Engineer: The target is an archaeal PRC-barrel domain-containing protein.

Target sequence: MMQETTTQSRPLEVGEIEERDVITRDGRIIGHLKGAWIDTSNWTISSLIIDLKKDVVDELNVKKPILKAARINLPTNYVQRVADVIQLNVDMSGLSASLATGTGA

Starting minibinder: SNIEVSARKRFDPKERKVDMELFIDVDGQRVRYNVIVEKGPGGWDLRIEIPPKDFSRKEREEIFRKIREIVKEAAEEYKKALNQ

Predicted starting complex, target first:
């Protein structure tokens, strides 16, 4: 286990907060990067702000409406790699499970 | 490029946030947008959304550096206000 964490602690550049596709582990494009939450105690990215595609939102809400909006905050522990795309370490079912922790009763 | 960034800050203890209206001037081109410092998923976090393509990568880097300093000041002011 010699891998770095899924999110690098290098300085965030303004250019890195530009539109990029976000893809699941198996390569499905789910949306676009729109911004980030930055931990002001150490100036590292804590989560990504992602606008989900409409079909993805609809699919995530099929069983029950867990999403009220297309824009989500995704903790960086779900990020496998950052390149010209952002690849997650989960597929749709894992993404659904992640977002369900915020499901408001 | 000549880059100036300033902010008007509004502290909102009820919402546990600081709204900042940023005034960004890049070679006379003025842009205004909002940035928030609030309790996020990992603690006290900065939420930033940068408009695409208004600025070069180098300009964005310098803008962020200036925002970082403004946010550091705002976070300290907010922590003091919250603890009084």
């Amino acid at each position: 286990m010699m891998q770095e964490t899924t999110t690098q602690s290098r300085p965030l550049e303004v250019g890195e907060i530009e539109e990029r596709d976000v893809i699941t582990r198996d390569g499905r494009i789910i949306g676009h990067l729109k911004g980030a939450w930055i931990d002001t105690s150490n100036w590292t990215i804590s989560s990504l702000i992602i606008d989900l595609k409409k079909d993805v939102v609809d699919e995530l809400n099929v069983k029950k409406p867990i999403l009220k909006a297309a824009r989500i905050n995704l903790p960086t522990n779900y990020v496998q790699r950052v390149a010209d795309v952002i690849q997650l370490n989960v597929d749709m079912s894992g993404l659904s499970a992640s977002l369900a922790t915020g499901t408001g009763a | 490029s000549n880059i100036e960034v300033s902010a008007r800050k509004r502290f909102d203890p009820k919402e546990r946030k600081v709204d900042m209206e940023l005034f960004i001037d890049v070679d006379g081109q003025r842009v205004r947008y909002n940035v928030i410092v609030e309790k996020g998923p990992g603690g006290w976090d900065l939420r930033i959304e940068i408009p695409p393509k208004d600025f070069s990568r180098k300009e964005r880097e310098e803008i962020f550096r200036k925002i970082r300093e403004i946010v550091k000041e705002a976070a300290e002011e907010y922590k003091k206000a919250l603890n009084q």

Analyst: All structures and binding outcomes here are computational predictions, not assay results.

Engineer: Is L46F/R57E a gain-of-affinity pair of swaps in the binder?

Analyst: No, it reduces predicted affinity, so the starting design remains the parent. Binder L46, on strand 4, pairs its backbone with target I38 and rests against that side chain, while binder R57, on the helix, forms a salt bridge with target E13. Glutamate there would probably repel E13, but the variant has no reliable bound model, and either swap could be responsible.

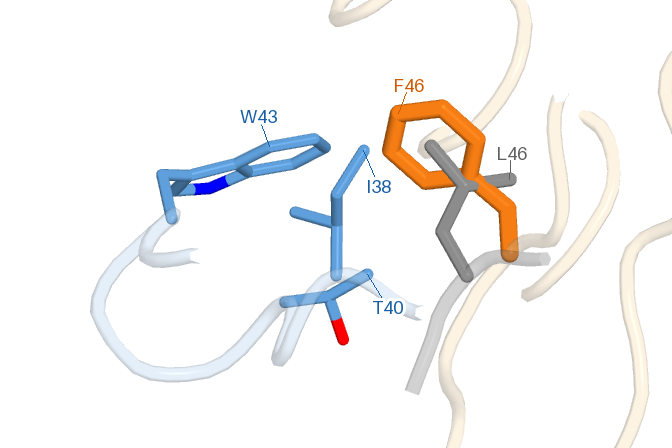
L46F is shown with the old side chain in gray, the new one in orange, and target I38, T40 and W43 in blue. Only one of the repeated predictions is pictured each time, with dashes for its possible hydrogen bonds; the discussion ignores those that don't recur across predictions.

Engineer: Is predicted binding better after R47N/R60M/R68W, or not?

Analyst: It's worse. In the parent, R47 lies against target W37 and I49, R60 forms a salt bridge with target E18, and R68 leans on target W43. Methionine cannot keep that bridge, and removing these arginines may weaken attraction to an acidic surface. The variant's placement is too uncertain to say what the replacements touch.

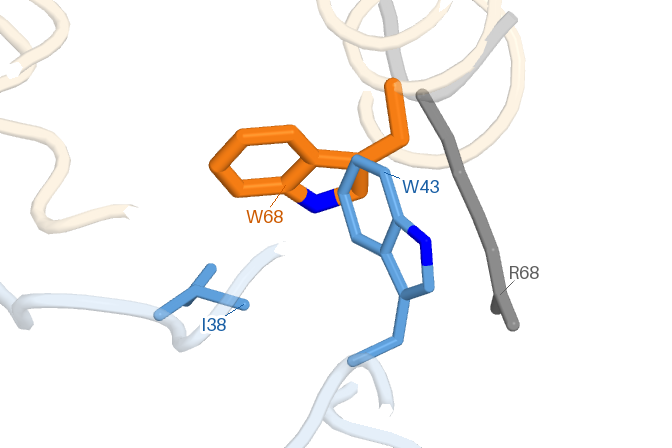
R68W is shown near target I38 and W43, with the variant laid onto the parent's pose.

Engineer: How does L46W/I50Q stack up against the parent?

Analyst: Behind it on predicted binding. Tryptophan adds considerable bulk where binder L46 meets target I38, and glutamine puts a polar amide where binder I50 touches the hydrophobic target V14. Either might fit poorly, though without a dependable model of the complex that remains an inference.

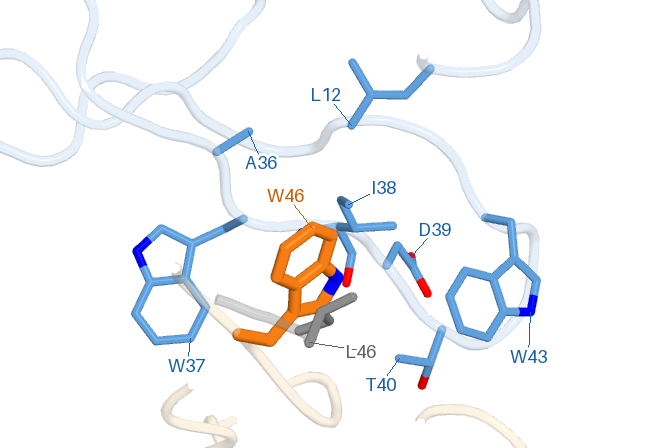
L46W is overlaid on the parent's pose among target residues including W37, I38, T40 and W43.

Engineer: Before I put P51L on the order sheet, does it hurt binding?

Analyst: No, it is predicted to help greatly, and this becomes the parent. Neither proline nor leucine at this binder loop position keeps a steady contact with the target. The gains appear nearby: binder L46 reaches target W43, and binder I48 settles against target I17 and A36. Proline restricts the backbone and lacks an amide hydrogen, so replacing it plausibly lets the loop and adjoining strand seat better.

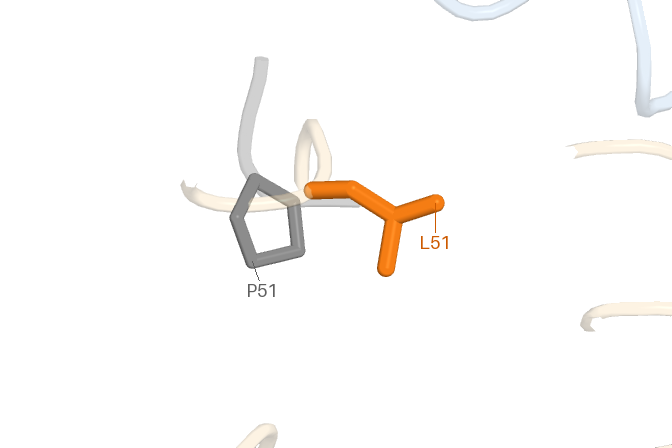
P51L is shown with no target residue close enough to be drawn.

Engineer: Will the target be bound less tightly after L46V/R47M?

Analyst: Yes, far less tightly, by prediction. Binder V46 keeps the backbone hydrogen bond with target I38, but its shorter side chain leaves I38 and touches target T40 and W43. Binder I48 also loses its packing against target I17 and A36. Methionine at 47 keeps the arginine's neighbours, so the visible disruption is mainly around binder positions 46 and 48.

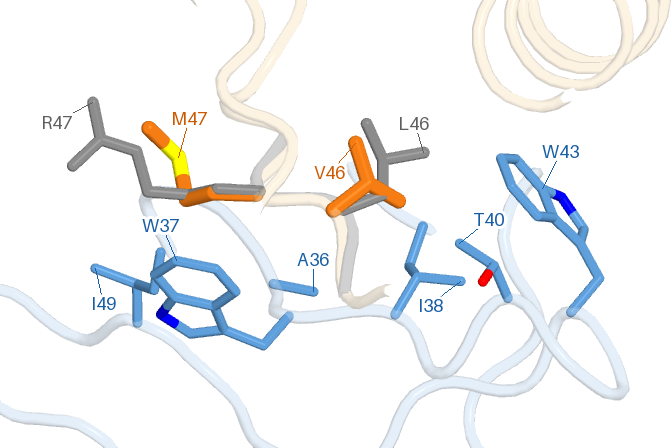
L46V/R47M is shown with target A36, W37, I38, T40, W43 and I49.

Engineer: Is R47M alone a gain-of-affinity swap?

Analyst: No, computed affinity falls. Both side chains lie against target W37 and I49, so the contacts don't explain it. Arginine's flat, charged end may suit the tryptophan ring better. The loss is smaller than with L46V included, which suggests that valine does harm of its own.

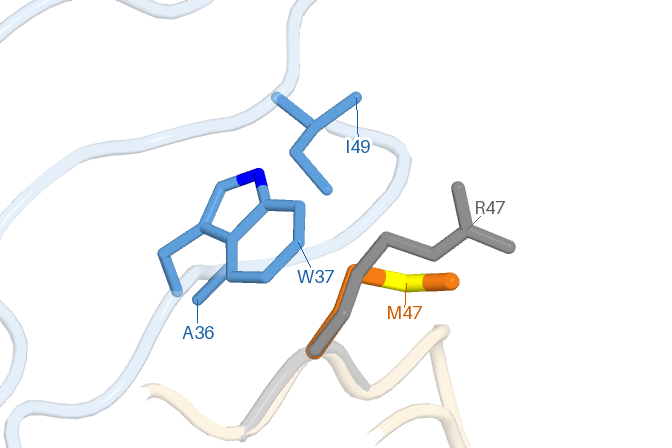
R47M is shown with target A36, W37 and I49.

Engineer: Is binding better after R47K/I50A, or not?

Analyst: It is predicted to be worse. Binder K47 still touches target W37 and I49. Binder A50, like the isoleucine, sits against target I17, E18, E19 and K34, pairing its backbone with K34. Lysine preserves the charge but not arginine's shape, and alanine offers less surface. The unchanged partners don't reveal which difference matters.

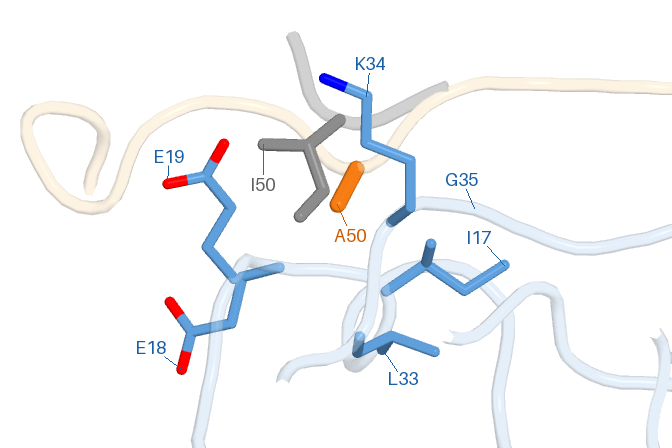
I50A is shown with target I17, E18, E19, L33, K34 and G35.

Engineer: How does E38K/W44F compare with the parent?

Analyst: Ahead of it on predicted binding, so both swaps carry forward. Binder position 38, on strand 3, touches target W37 before and after, and lysine may suit that ring and the acidic target better than glutamate. Binder F44 retains the backbone hydrogen bonds to target T40 but loses the tryptophan's packing there. Neither swap can take the credit alone.

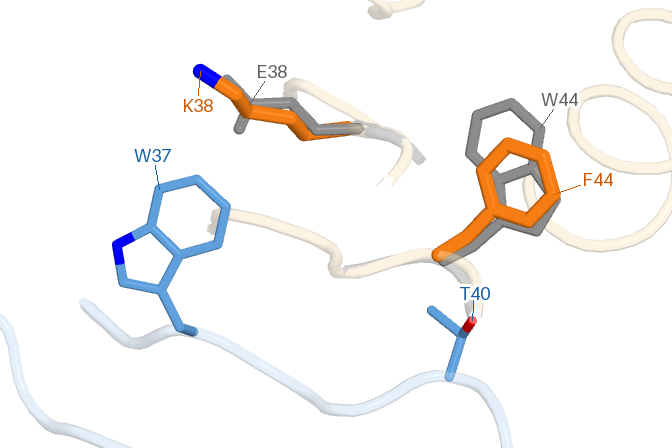
E38K/W44F is shown with target W37 and T40.

Engineer: Before I order L46F by itself on this parent, does it hurt?

Analyst: Yes, predicted binding suffers badly. Binder F46 keeps the backbone bond to target I38, still touches target I38 and W43, and adds target T40, so no lost contact explains the drop. Given the valine result too, I infer that this site favors leucine's particular size and shape, and that being hydrophobic is not enough.

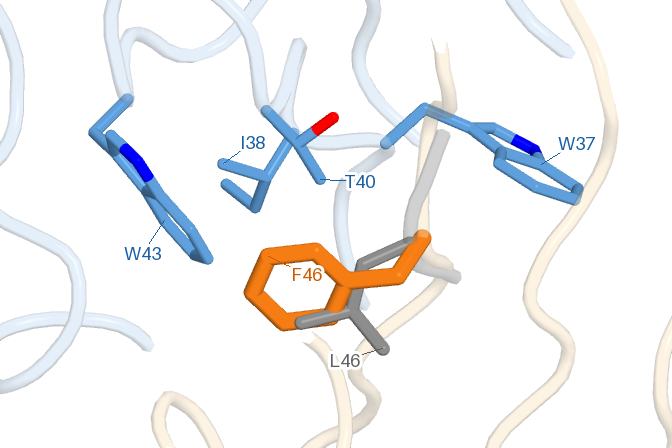
L46F is shown with target W37, I38, T40 and W43.

Engineer: Will the target be held less tightly after F64Y?

Analyst: Yes, less tightly in the prediction. Either ring on the binder's helix meets target V14, but tyrosine brings a hydroxyl to a hydrophobic spot, where it may be costly to bury. Binder R60 also loses a hydrogen bond to the backbone of target G15, and binder V71 leaves target W43, suggesting that the helix shifts.

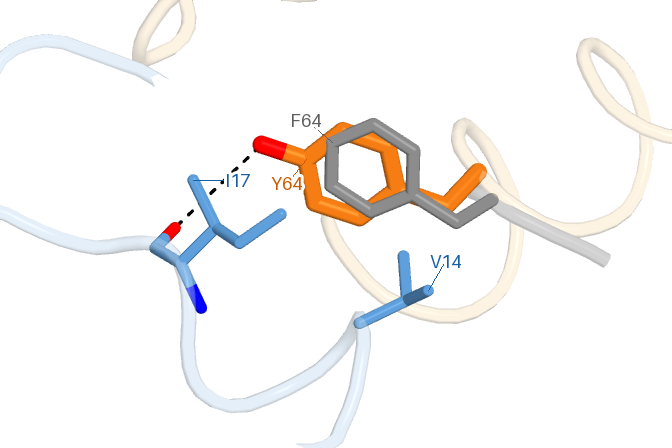
F64Y is shown with target V14 and I17.

Engineer: Is Y33R/V35A/I50A a gain-of-affinity combination?

Analyst: Yes, predicted affinity improves, and it becomes the parent. Where binder Y33 has no lasting contact, arginine forms a salt bridge with target E19. Binder position 35 stays out of contact, while A50 keeps its neighbours and adds target L33. Binder L51 now makes backbone hydrogen bonds with target I17 and E19, and binder K53 reaches target E18, although binder I48 loses packing against target A36 and I38.

The loop seems to settle differently. Since I50A also appears in a losing variant, alanine cannot be called beneficial by itself.

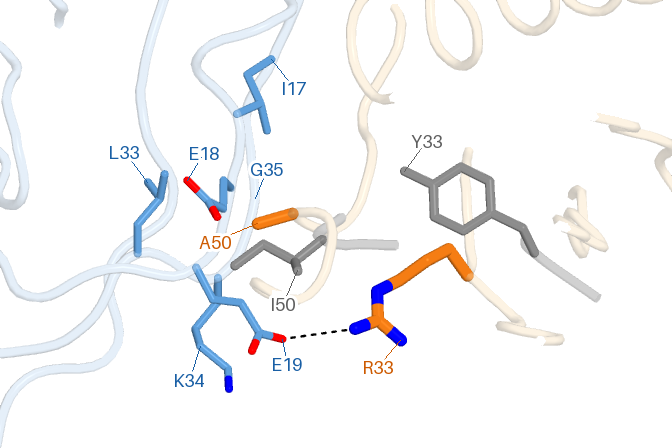
Y33R and I50A are shown with target I17, E18, E19, L33, K34 and G35.

Engineer: Is binding better after F44V/E49Y/K53R, or not?

Analyst: The prediction is far worse. Binder V44 keeps the backbone bonds to target T40. Binder E49 only grazes target K34 and G35, whereas tyrosine rests against K34. At binder position 53, arginine trades lysine's contacts with target E18 and R20 for packing against target E19 and a hydrogen bond to its backbone. New contacts evidently don't ensure a gain, and the loss cannot be assigned to one swap.

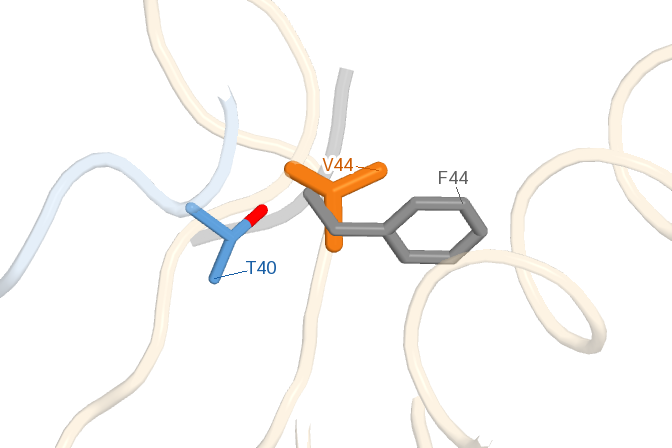
F44V is shown with target T40.

Engineer: How does A50H/L51N stack up against the parent?

Analyst: Far behind on modelled binding. Binder H50 stays paired with target K34 but loses target E19 and L33, and N51 loses the backbone bonds to target I17 and E19. The salt bridge from binder R33 goes too, as do the contacts of binder L46 with target W43 and binder K53 with target E18. Binder K72 newly touches target W43, without making up the difference. A bulkier, more polar loop may be unable to lie as close.

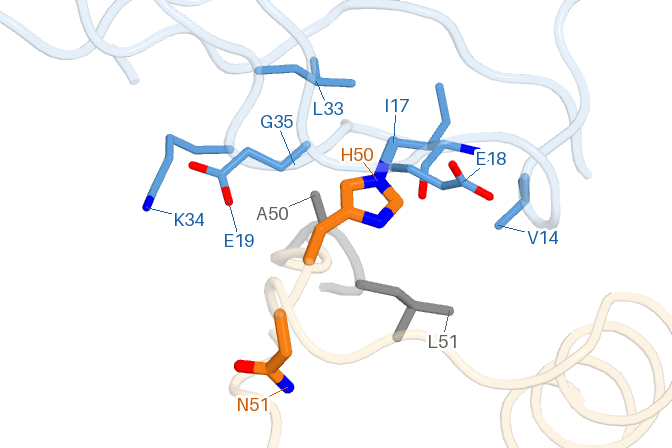
A50H/L51N is shown with target residues including I17, E18, E19, L33 and K34.

Engineer: Before L82I goes on the order sheet, does it hurt binding?

Analyst: No, it is predicted to be essentially neutral, and the parent keeps leucine. This position lies near the end of the binder's helix, where neither isomer makes sustained contact with the target.

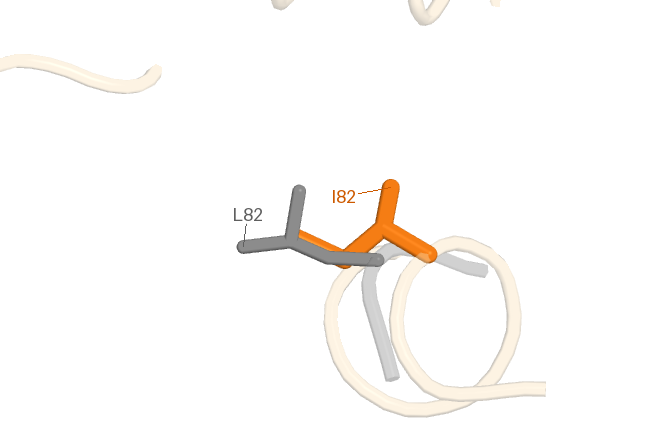
L82I is shown with no target residue near enough to be drawn.

Engineer: Will the target be bound less tightly after D45R?

Analyst: No, about equally tightly by prediction, so D45 stays. Both binder side chains touch target W37. Arginine removes a negative charge near target D39, and binder F44 gains packing against target T40. That sounds favorable, and the contacts don't explain why it brings no clear benefit.

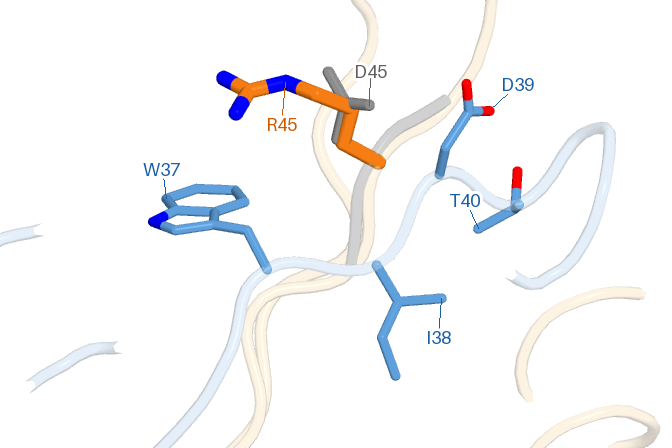
D45R is shown with target W37, I38, D39 and T40.

Engineer: Does L46I/I48D/R68Y bring a gain in affinity?

Analyst: No, predicted affinity drops sharply, and no trustworthy bound arrangement emerges. In the parent, L46 and I48 pair with the backbone of target I38 and A36, while binder L46 and R68 touch target W43. Aspartate is a poor strand former and could bury a charge there, and isoleucine branches closer to the backbone than leucine. Both are plausible causes, but tyrosine may contribute too.

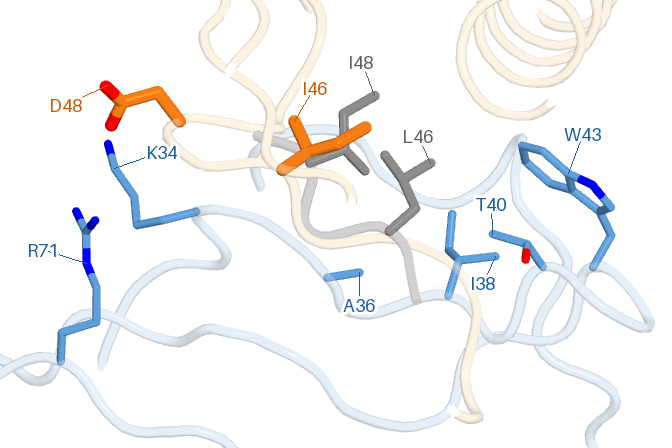
L46I and I48D are overlaid on the parent's pose near target residues including A36, I38 and W43.

Engineer: Is binding better after A50N/F64W, or not?

Analyst: It is computed to be worse. Binder N50 adds a hydrogen bond to the backbone of target L33 but stops packing against target I17 and L33. Binder W64 keeps target V14 and I17 and reaches target I38, and binder K53 bonds to the backbone of target E19. Against that, binder L46 leaves target W43, R57 loses its bridge to target E13, and R60 its bond to target G15. The larger side chains may gain local contacts by displacing others.

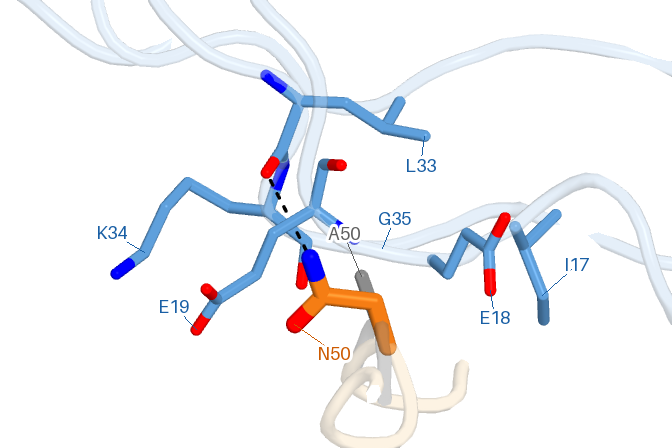
A50N is shown with target I17, E18, E19, L33, K34 and G35.

Engineer: Which design comes out best overall?

Analyst: The one carrying Y33R/V35A/E38K/W44F/I50A/P51L. Its predicted binding is far better than the start's, and its interface is modelled with confidence.

Final sequence: SNIEVSARKRFDPKERKVDMELFIDVDGQRVRRNAIVKKGPGGFDLRIEALPKDFSRKEREEIFRKIREIVKEAAEEYKKALNQ

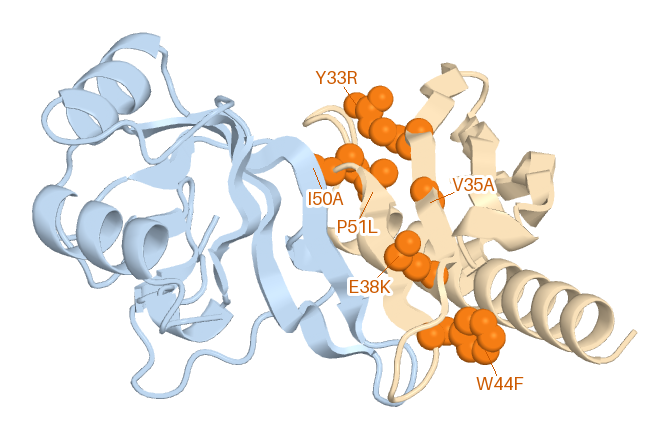
The final complex is shown with the target in pale blue, the binder in pale orange, and side chains that differ from the start as orange spheres.

Engineer: What does this target want from a binder?

Analyst: The predictions favor a strand whose positions 44, 46 and 48 pair with the backbone of target T40, I38 and A36. Single swaps support leucine at binder 46, arginine at 47 beside target W37, and phenylalanine at 64 against target V14 and I17. Binder K38 and F44 are supported only as a pair.

In the binder's loop, they favor leucine over proline at 51 and accommodate alanine at 50, with backbone bonds to target I17, E19 and K34. Around these, binder arginines 33, 57 and 60 meet target E19, E13 and E18, respectively, although no variant isolates those bridges.

They argue against phenylalanine at binder 46, methionine at 47 and tyrosine at 64. Less certainly, because the swaps come in combinations, they also disfavor other replacements for L46, aspartate at 48, polar side chains at 50 and 51, and removing the helix's target-facing arginines.